# Designing an antibody Fv against Pcc1

Our target is the transcription factor Pcc1 from Ascoidea rubescens DSM 1968, possibly just one domain of it: MSFTSSLTLNIPFQLQNQASIALKTLSVDPILRPDDAKVSYLISYISNCHYLHIDLYAISDRVLRVLANNIIASLKTIVECFDEF

We start from this antibody Fv: VH: DVQLQESGPSLVKPSQTLSLTCSVTGDSITNNFWSWIRKFPGNRLEYMGYVLLEGLGYYNPSLKSRISITRDTSKNQYYLDLNSVTTEDTATYYCANSFLLYWGQGTLVTVSA VL: DIVLTQSPATLSVTPGNSVSLSCRASQSIGRRLHWYQQKSHESPRLLIKYASNLESGIPSRFSGSGSGTDFTLSINSVETEDFGMYFCQQNYLFLFTFGGGTKLEIK

Predicted structure:
């Protein structure tokens, strides 16, 4: 299977545990059609900021757009939970 | 090093479309999202919007029906189109990366008859 | 929309003195408030991210504080190179807005 569409998201967090919680929360939802898309996650520390790196791959731009939109929606919810504190 | 460079016309007539190009080196435009910002006379900054994918991004509501931000990954460029300009769109236009760490040098666009 | 209100609009200071610049958000944005400096004929430069995290290469005389709705940028012992415009910016929930700016000028 060839993934012809890709996107990388680099999401900054002030604290490492925030990035870790975000990674764990996003990872709970399995890819519905693993032949159609793939997501991978990595956390790094760059310029005094913790980043969650999210690599998205898909068989088409349409599939990639749906995947990215779902991840962004989840990130908005996760960020809202952190910012209540 | 990441570098961004704006290019396009410096003078646009009212009712026309303002079209600008941002050329990116040192990073891929497939990484994160890419922004357009403008600075009006009087030093006010306005965040115009960003593109993540074709059909996925954000446009400032004040511009929503007039603005389009698109990209060409093969050229590592992204674009601003602002329709139906008026003299109130006269500003210095900047492209910038997703968290506004790297900015272009800016290009002044004057809208006048 | 989240509105950022900066005050004062203009701040006159003698080099060597310290100053504080205010940014107030119309609703809580946690710590997702960032500070930029813009000198004449230059592009904006990021100083502080996430309210208090000093960007690499920025002098330690700059510091930030606050969370929720009230944020402060402090410059300890202002130098002549510090004069210019200062903007706060928020990116809460991928919505980006700038404050109106504070002009720091020589007294």
């Amino acid at each position: 299977m060839s993934f012809t569409s890709s996107l990388t998201l680099n999401i900054p967090f002030q604290l490492q545990n925030q990035a870790s919680i975000a990674l764990k929360t996003l990872s709970v939802d399995p890819i519905l059609r693993p032949d159609d898309a793939k997501v991978s996650y990595l956390i790094s520390y760059i310029s005094n900021c913790h980043y969650l790196h999210i690599d998205l791959y898909a068989i088409s731009d349409r599939v990639l757009r749906v995947l990215a939109n779902n991840i962004i929606a989840s990130l908005k919810t996760i960020v809202e939970c952190f910012d209540e504190f | 090093d990441v570098q961004l460079q704006e290019s396009g016309p410096s003078l646009v007539k009212p009712s026309q479309t303002l079209s600008l190009t941002c050329s990116v080196t040192g990073d891929s435009i497939t990484n994160n999202f890419w922004s357009w910002i403008r600075k009006f006379p009087g030093n006010r900054l306005e965040y115009m919007g960003y593109v993540l994918l074709e059909g996925l991004g954000y446009y400032n509501p004040s511009l929503k029906s007039r603005i389009s931000i698109t990209r060409d990954t093969s050229k590592n460029q992204y674009y601003l189109d602002l329709n139906s300009v008026t003299t109130e769109d006269t500003a210095t236009y900047y492209c910038a990366n997703s968290f506004l760490l790297y900015w272009g040098q800016g290009t002044l666009v004057t809208v006048s008859a | 929309d989240i509105v950022l209100t900066q005050s004062p609009a203009t701040l006159s200071v003698t080099p060597g003195n310290s100053v504080s610049l205010s940014c107030r958000a119309s609703q809580s944005i946690g710590r997702r408030l960032h500070w930029y400096q813009q000198k004449s004929h230059e592009s904006p430069r990021l100083l502080i991210k996430y309210a208090s995290n000093l960007e690499s290469g920025i002098p330690s005389r700059f510091s930030g504080s606050g969370s929720g709705t009230d944020f402060t940028l402090s410059i300890n012992s202002v130098e002549t190179e510090d004069f210019g415009m200062y903007f706060c910016q928020q990116n809460y929930l991928f919505l980006f807005t700038f404050g109106g700016g504070t002009k720091l000028e020589i007294k």

The site combines strand and helix. The target's L7 to F13 run along a strand, offering backbone groups for hydrogen bonding. Its helical residues include the hydrophobic L64, I72, L75 and V79, the basic R65 and K76, and an acidic patch of E80, D83 and E84. In the starting model, heavy-chain loops meet the strand and the region around R65, while light-chain loops cover the acidic patch and reach across to Q14.

Binder residues are labelled HC or LC, for heavy or light chain, and unlabelled residues belong to the target. Numbering runs sequentially along each chain, without an antibody numbering scheme. Every structure, and every gain or loss we discuss, is computed rather than measured. Each design adds mutations to the running best and is compared with it.

## 1. HC T30D, LC E55Y and LC L93K

With these three mutations, the Fv is predicted to bind worse. The model cannot place it reliably, so we reason from the starting contacts. HC T30 makes a backbone hydrogen bond with T8, LC E55 only grazes S47, and LC L93 rests against K76 and E80. A lysine there could pair with E80, but might equally be repelled by K76. We keep the starting design.

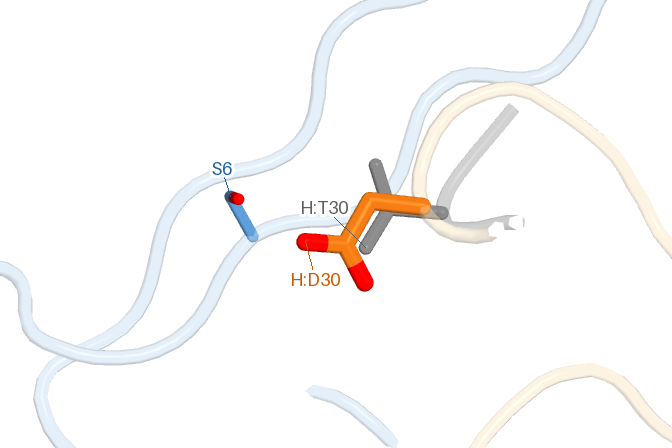
HC T30D, overlaid on the earlier pose near S6, with the old side chain gray, the new one orange and target residues blue. These views use one predicted model apiece and draw its polar contacts as dashes; the description keeps to bonds found in a majority of the models.

## 2. HC E54D, HC Y58K and HC L101N

Predicted binding is weaker for this combination, and its pose is uncertain. Of the original residues, only HC E54 has a steady contact, a hydrogen bond from its backbone to R65. Aspartate keeps both that backbone and the charge, so the contacts offer no clear explanation. Replacing HC Y58 or HC L101 may disturb the antibody's own structure. The starting design stays.

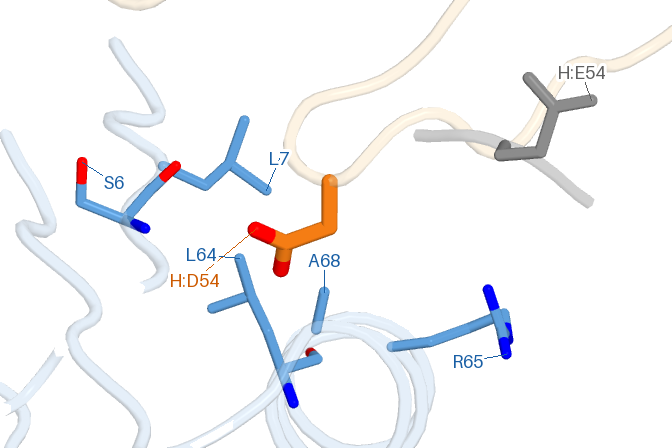
HC E54D, overlaid on the earlier pose beside L7, L64, R65 and A68.

## 3. HC L52I, LC I29A and LC G30K

Predicted affinity rises with this set. LC G30 merely brushes D83, whereas the lysine lies against E84, hydrogen bonds to it through its own backbone, and also bonds to the backbone of F82. A positive side chain plausibly suits this acidic region. Nearby, LC S28 gains a hydrogen bond to E84, while LC R32 trades its D83 salt bridge for a bond to the P12 backbone.

The other mutations give up contacts. HC I52 keeps L7 but loses L9 and I72, and LC A29 has no steady partner. The lysine is a tempting explanation, though it is not tested alone. All three mutations enter the running best.

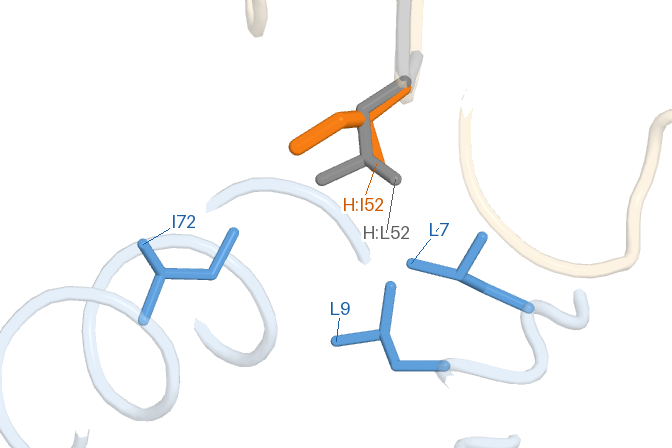
HC L52I with target residues L7, L9 and I72.

## 4. LC S28N, LC Y92F and LC L93S

Here predicted affinity falls sharply, and no dependable pose emerges. In the running best, LC S28 hydrogen bonds to E84, LC Y92 leans on V79, and LC L93 covers K76, V79 and E80. Changing them together alters a hydrogen-bonding group, removes a hydroxyl and shrinks a hydrophobic side chain, all facing one stretch of helix. We cannot tell which matters most, and none is kept.

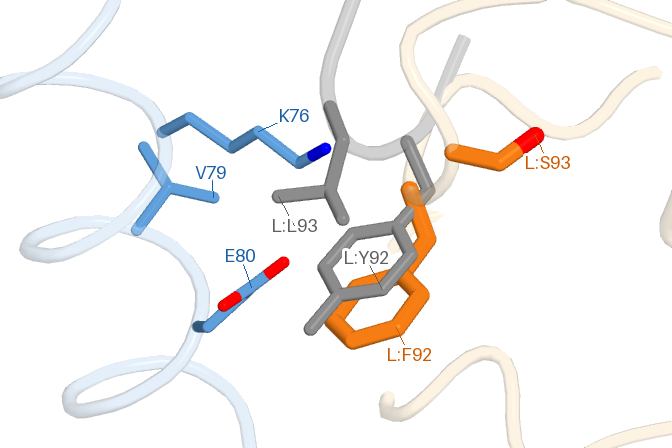
LC Y92F and LC L93S beside K76, V79 and E80.

## 5. HC T30K and LC N91Q

This pair is predicted to improve binding, although the contacts do not show why. HC K30 gives up the threonine's backbone hydrogen bond with T8 and only skims S6 to T8. LC position 91 has no steady target contact before or after. LC L93 picks up L75, but LC S28 and LC K30 lose contacts with E84, and LC R32 loses its bond to P12. Both mutations are carried forward.

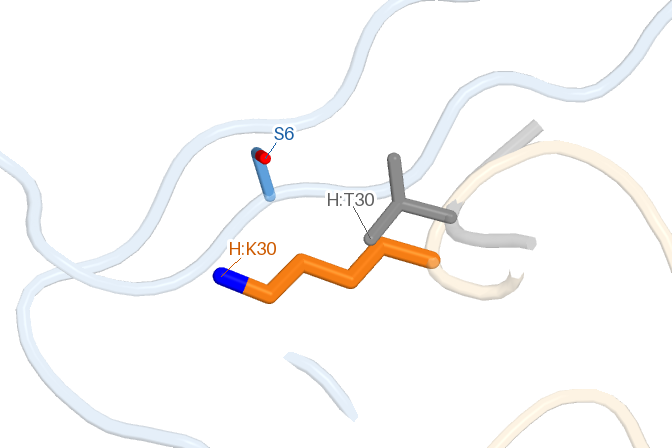
HC T30K near target residue S6.

## 6. HC N32Y, HC L53I and LC R32K

The resulting design is predicted to bind far worse, with no trustworthy pose. Each mutation replaces a well-connected residue. HC N32 pairs backbone to backbone with T8 and hydrogen bonds to the N10 backbone, HC L53 sits against L64 and R65, and LC R32 again forms a salt bridge with D83 in the running best.

Tyrosine may be too bulky beside the strand. Isoleucine branches closer to the backbone than leucine, and lysine lacks arginine's broad hydrogen-bonding head. Any of these could contribute, and we keep none.

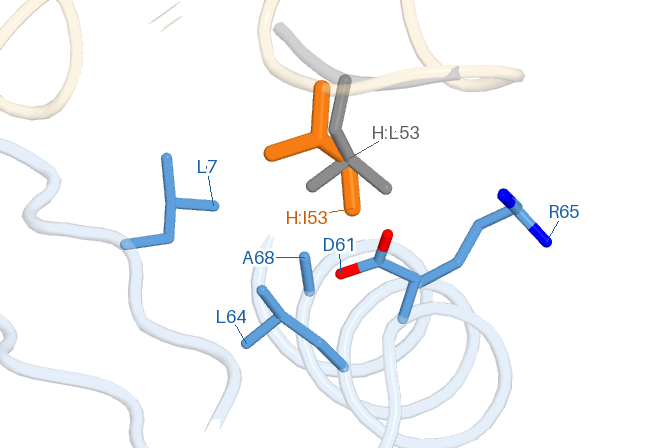
HC L53I among L7, D61, L64, R65 and A68.

## 7. HC K30M, HC N32L and LC K49Q

These mutations are predicted to impair binding severely. This time we have a pose to inspect. HC L32 touches L9, but the asparagine's hydrogen bonds to T8 and N10 are gone. Leucine is similar in size yet has no amide, which suggests that polar pairing with the strand is worth more here than hydrophobic contact.

LC Q49 also loses the lysine's bond to the S47 backbone, so the loss may be shared. HC M30 stays as peripheral as its predecessor. The running best is unchanged.

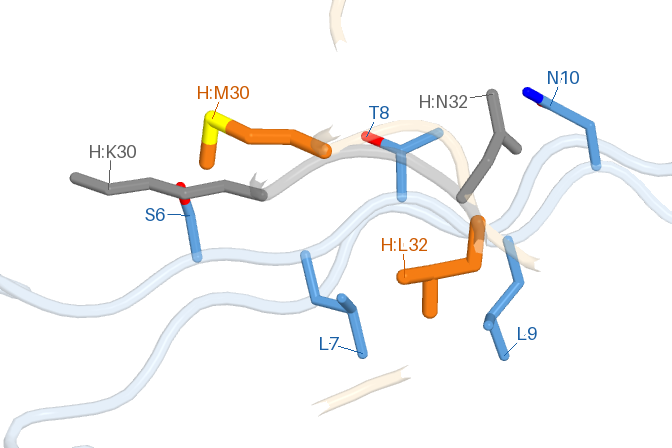
HC N32L and HC K30M along target residues S6 to N10.

## 8. HC L56F, HC S98R and HC F99L

Predicted binding is much weaker, and the Fv's placement is unresolved. HC L56 normally nestles against R65, A68 and N69, where a phenyl ring may not fit. HC F99 covers I11 and P12, and leucine would lose the flat aromatic face that suits a proline. HC S98 has no steady target contact, but arginine could crowd its loop. We discard all three mutations.

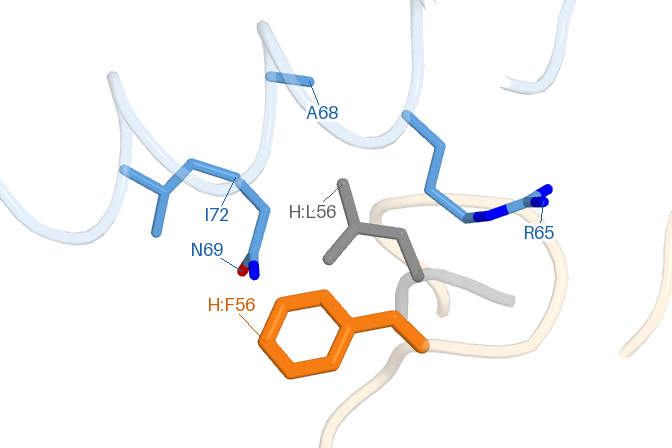
HC L56F, overlaid on the earlier pose beside R65, A68, N69 and I72.

## 9. HC K30G, LC K30A and LC R31E

We see a steep fall in predicted affinity, without a reliable pose. Beforehand, LC K30 lies against D83, while HC K30 and LC R31 make only glancing contacts. The mutations remove three positive charges and add a negative one. Making the first light-chain loop more negative near the acidic patch is a plausible cause, though glycine could also loosen the heavy-chain loop. None is retained.

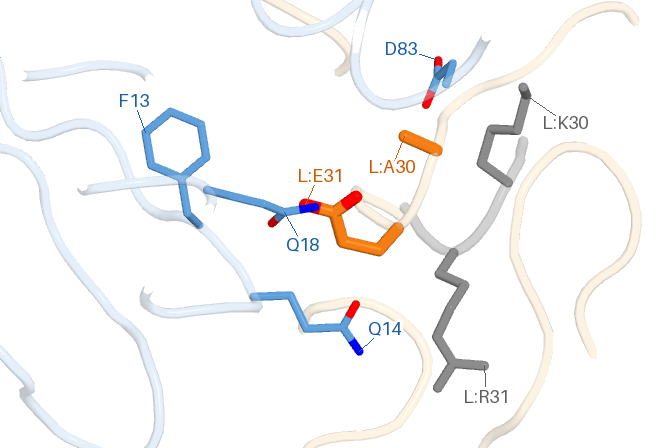
LC K30A and LC R31E with F13, Q14, Q18 and D83.

## 10. HC L53V, HC G55P and LC L54E

This design is predicted to bind worse, yet its contacts change little. HC V53 keeps L64 and R65 and adds L7, and HC N32 gains L9. HC P55 and LC E54 remain at the fringe, near R65 and N48 respectively. Proline might strain a loop built around a flexible glycine, but the contacts do not explain the result. The running best stands.

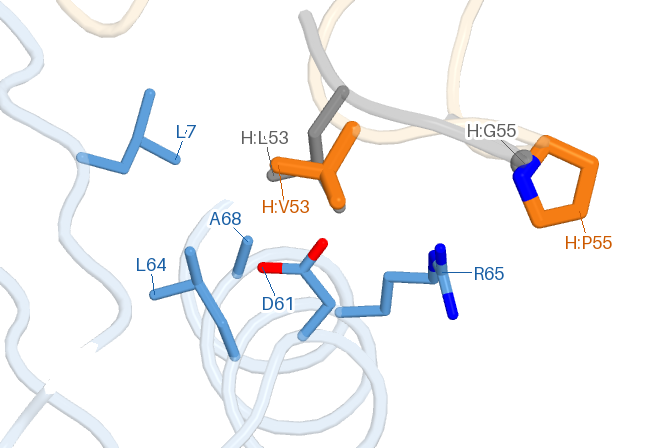
HC L53V and HC G55P near L7, D61, L64, R65 and A68.

## 11. HC N31Y, LC K30W and LC N53I

Together these weaken predicted binding greatly and leave the pose in doubt. Three polar residues become larger or more hydrophobic. HC N31 had rested on T8, LC K30 on D83, and LC N53 lightly on Q14 and N48. Those partners are all polar, so the replacements may be poor chemical matches. As in design 9, losing LC K30 accompanies a large predicted drop, though never in isolation. We keep none of these.

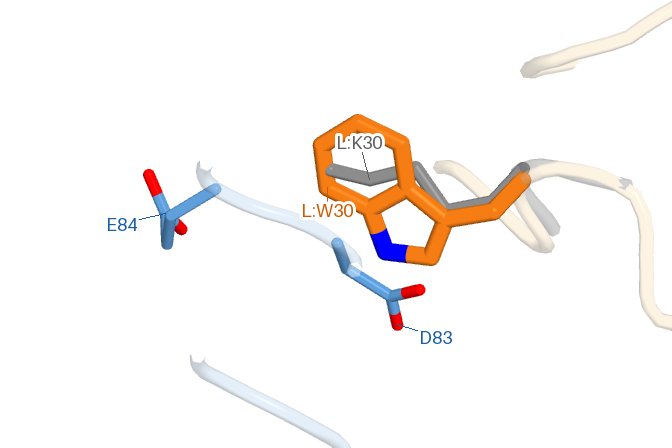
LC K30W beside D83 and E84.

## 12. HC I52L, HC E54P and HC L101E

Predicted affinity falls with these mutations, despite added contacts. Restoring HC L52 recovers L9, HC E101 hydrogen bonds to the target's Y51, and LC Y92 bonds to the K76 backbone. HC P54 preserves the backbone bond to R65.

Design 2 also changed HC E54 and HC L101 and also lost ground, so one of them may matter in a way the contacts miss. The running best remains in place.

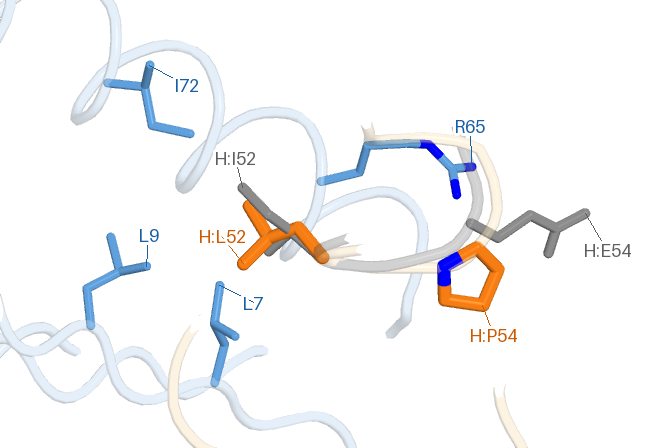
HC I52L and HC E54P with L7, L9, R65 and I72.

## 13. LC A29R, LC A51V and LC L93S

Predicted binding is stronger with this trio. LC L93 had made hydrophobic contact with L75, K76 and V79. The serine instead hydrogen bonds to E80 and, through its backbone, to D83. Meanwhile LC F94 picks up L75 and HC I52 regains I72, although LC Y50 loses its bond to the P12 backbone.

LC R29 adds positive charge close to D83, and LC V51 has no steady target contact. Remember that LC L93S was also part of design 4, so its value may depend on its neighbours. All three mutations join the running best.

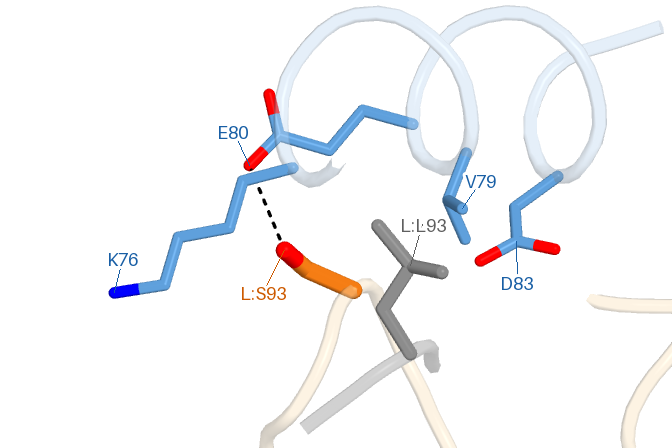
LC L93S with K76, V79, E80 and D83, the old binder overlaid on the new pose.

## 14. HC L53I, HC F99Y and LC S93L

This combination is predicted to impair binding. Leucine at LC 93 returns to L75 and K76 and gives up the serine's hydrogen bonds. LC F94 loses L75 and HC I52 loses I72, reversing the previous gains. HC I53 swaps L7 for R65, and HC Y99 leaves I11 for N10, bonding to its backbone while keeping P12.

A salt bridge from LC R29 to D83 and a bond from LC Y92 to E80 appear, but apparently do not compensate. We keep the running best.

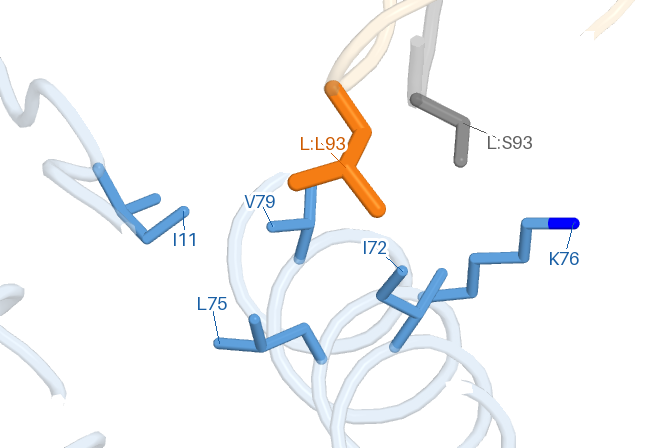
LC S93L with I11, I72, L75, K76 and V79, the old binder overlaid on the new pose.

## 15. HC F99I, LC R29N and LC S93E

The Fv is predicted to bind much worse, and cannot be positioned with confidence. Glutamate at LC 93 would put a negative charge where serine bonds to E80 and D83, making repulsion likely. LC R29N removes a nearby positive charge, and HC F99I takes the aromatic ring away from I11 and P12. These mutations are dropped.

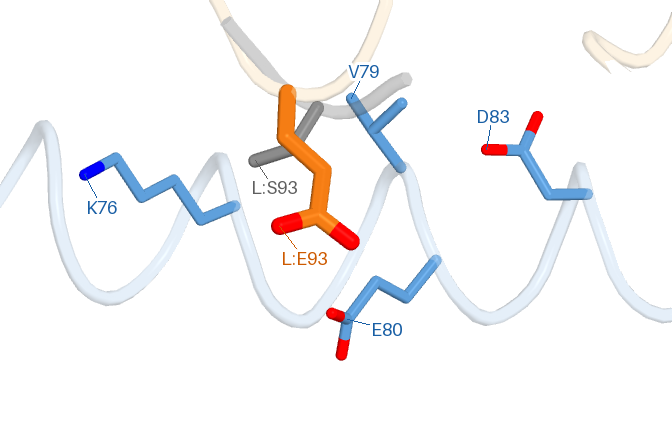
LC S93E beside K76, V79, E80 and D83.

## What this target wants

The best design overall is design 13: VH: DVQLQESGPSLVKPSQTLSLTCSVTGDSIKNNFWSWIRKFPGNRLEYMGYVILEGLGYYNPSLKSRISITRDTSKNQYYLDLNSVTTEDTATYYCANSFLLYWGQGTLVTVSA VL: DIVLTQSPATLSVTPGNSVSLSCRASQSRKRRLHWYQQKSHESPRLLIKYVSNLESGIPSRFSGSGSGTDFTLSINSVETEDFGMYFCQQQYSFLFTFGGGTKLEIK

It carries HC T30K and HC L52I, together with LC I29R, LC G30K, LC A51V, LC N91Q and LC L93S. It is predicted to bind far better than the start, and its modelled interface is moderately confident.

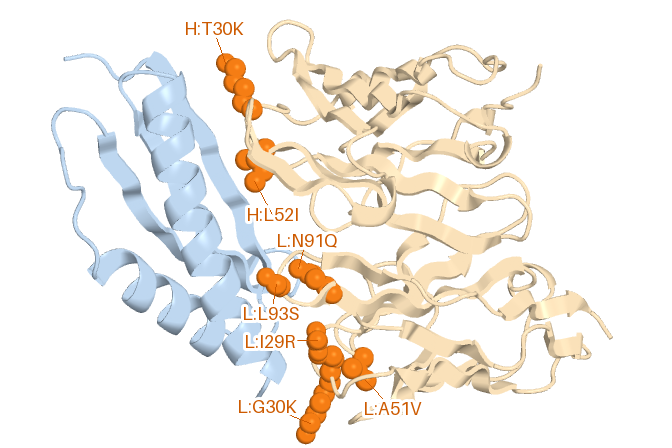
The final complex, with the target pale blue, the binder pale orange and side chains that differ from the start as orange spheres.

Because mutations always came in groups, our lessons about single positions are inferences. Along the strand, the predictions favor a small polar residue, HC N32, hydrogen bonding to T8 and N10, with HC N31 alongside and the phenyl ring of HC F99 over I11 and P12. Aromatic LC Y50 covers F13 and Q14.

Across the hydrophobic surface, they favor aliphatic side chains: HC I52 against L7 and I72, HC L53 against L7 and L64, and HC L56 against A68 and N69. The ring of LC F94 covers I72, L75 and K76.

At the acidic patch, they favor positive charge and hydrogen-bond donors. LC R32 pairs with D83, LC Y92 bonds to E84, and LC S93 bonds to E80 and D83, with LC R29 and LC K30 supplying further positive charge in the first light-chain loop.

The predictions argue against making the loops by that patch more negative, putting hydrophobic or bulky residues at HC 32, using isoleucine or valine at HC 53, replacing HC F99, or placing proline at HC 54 or HC 55.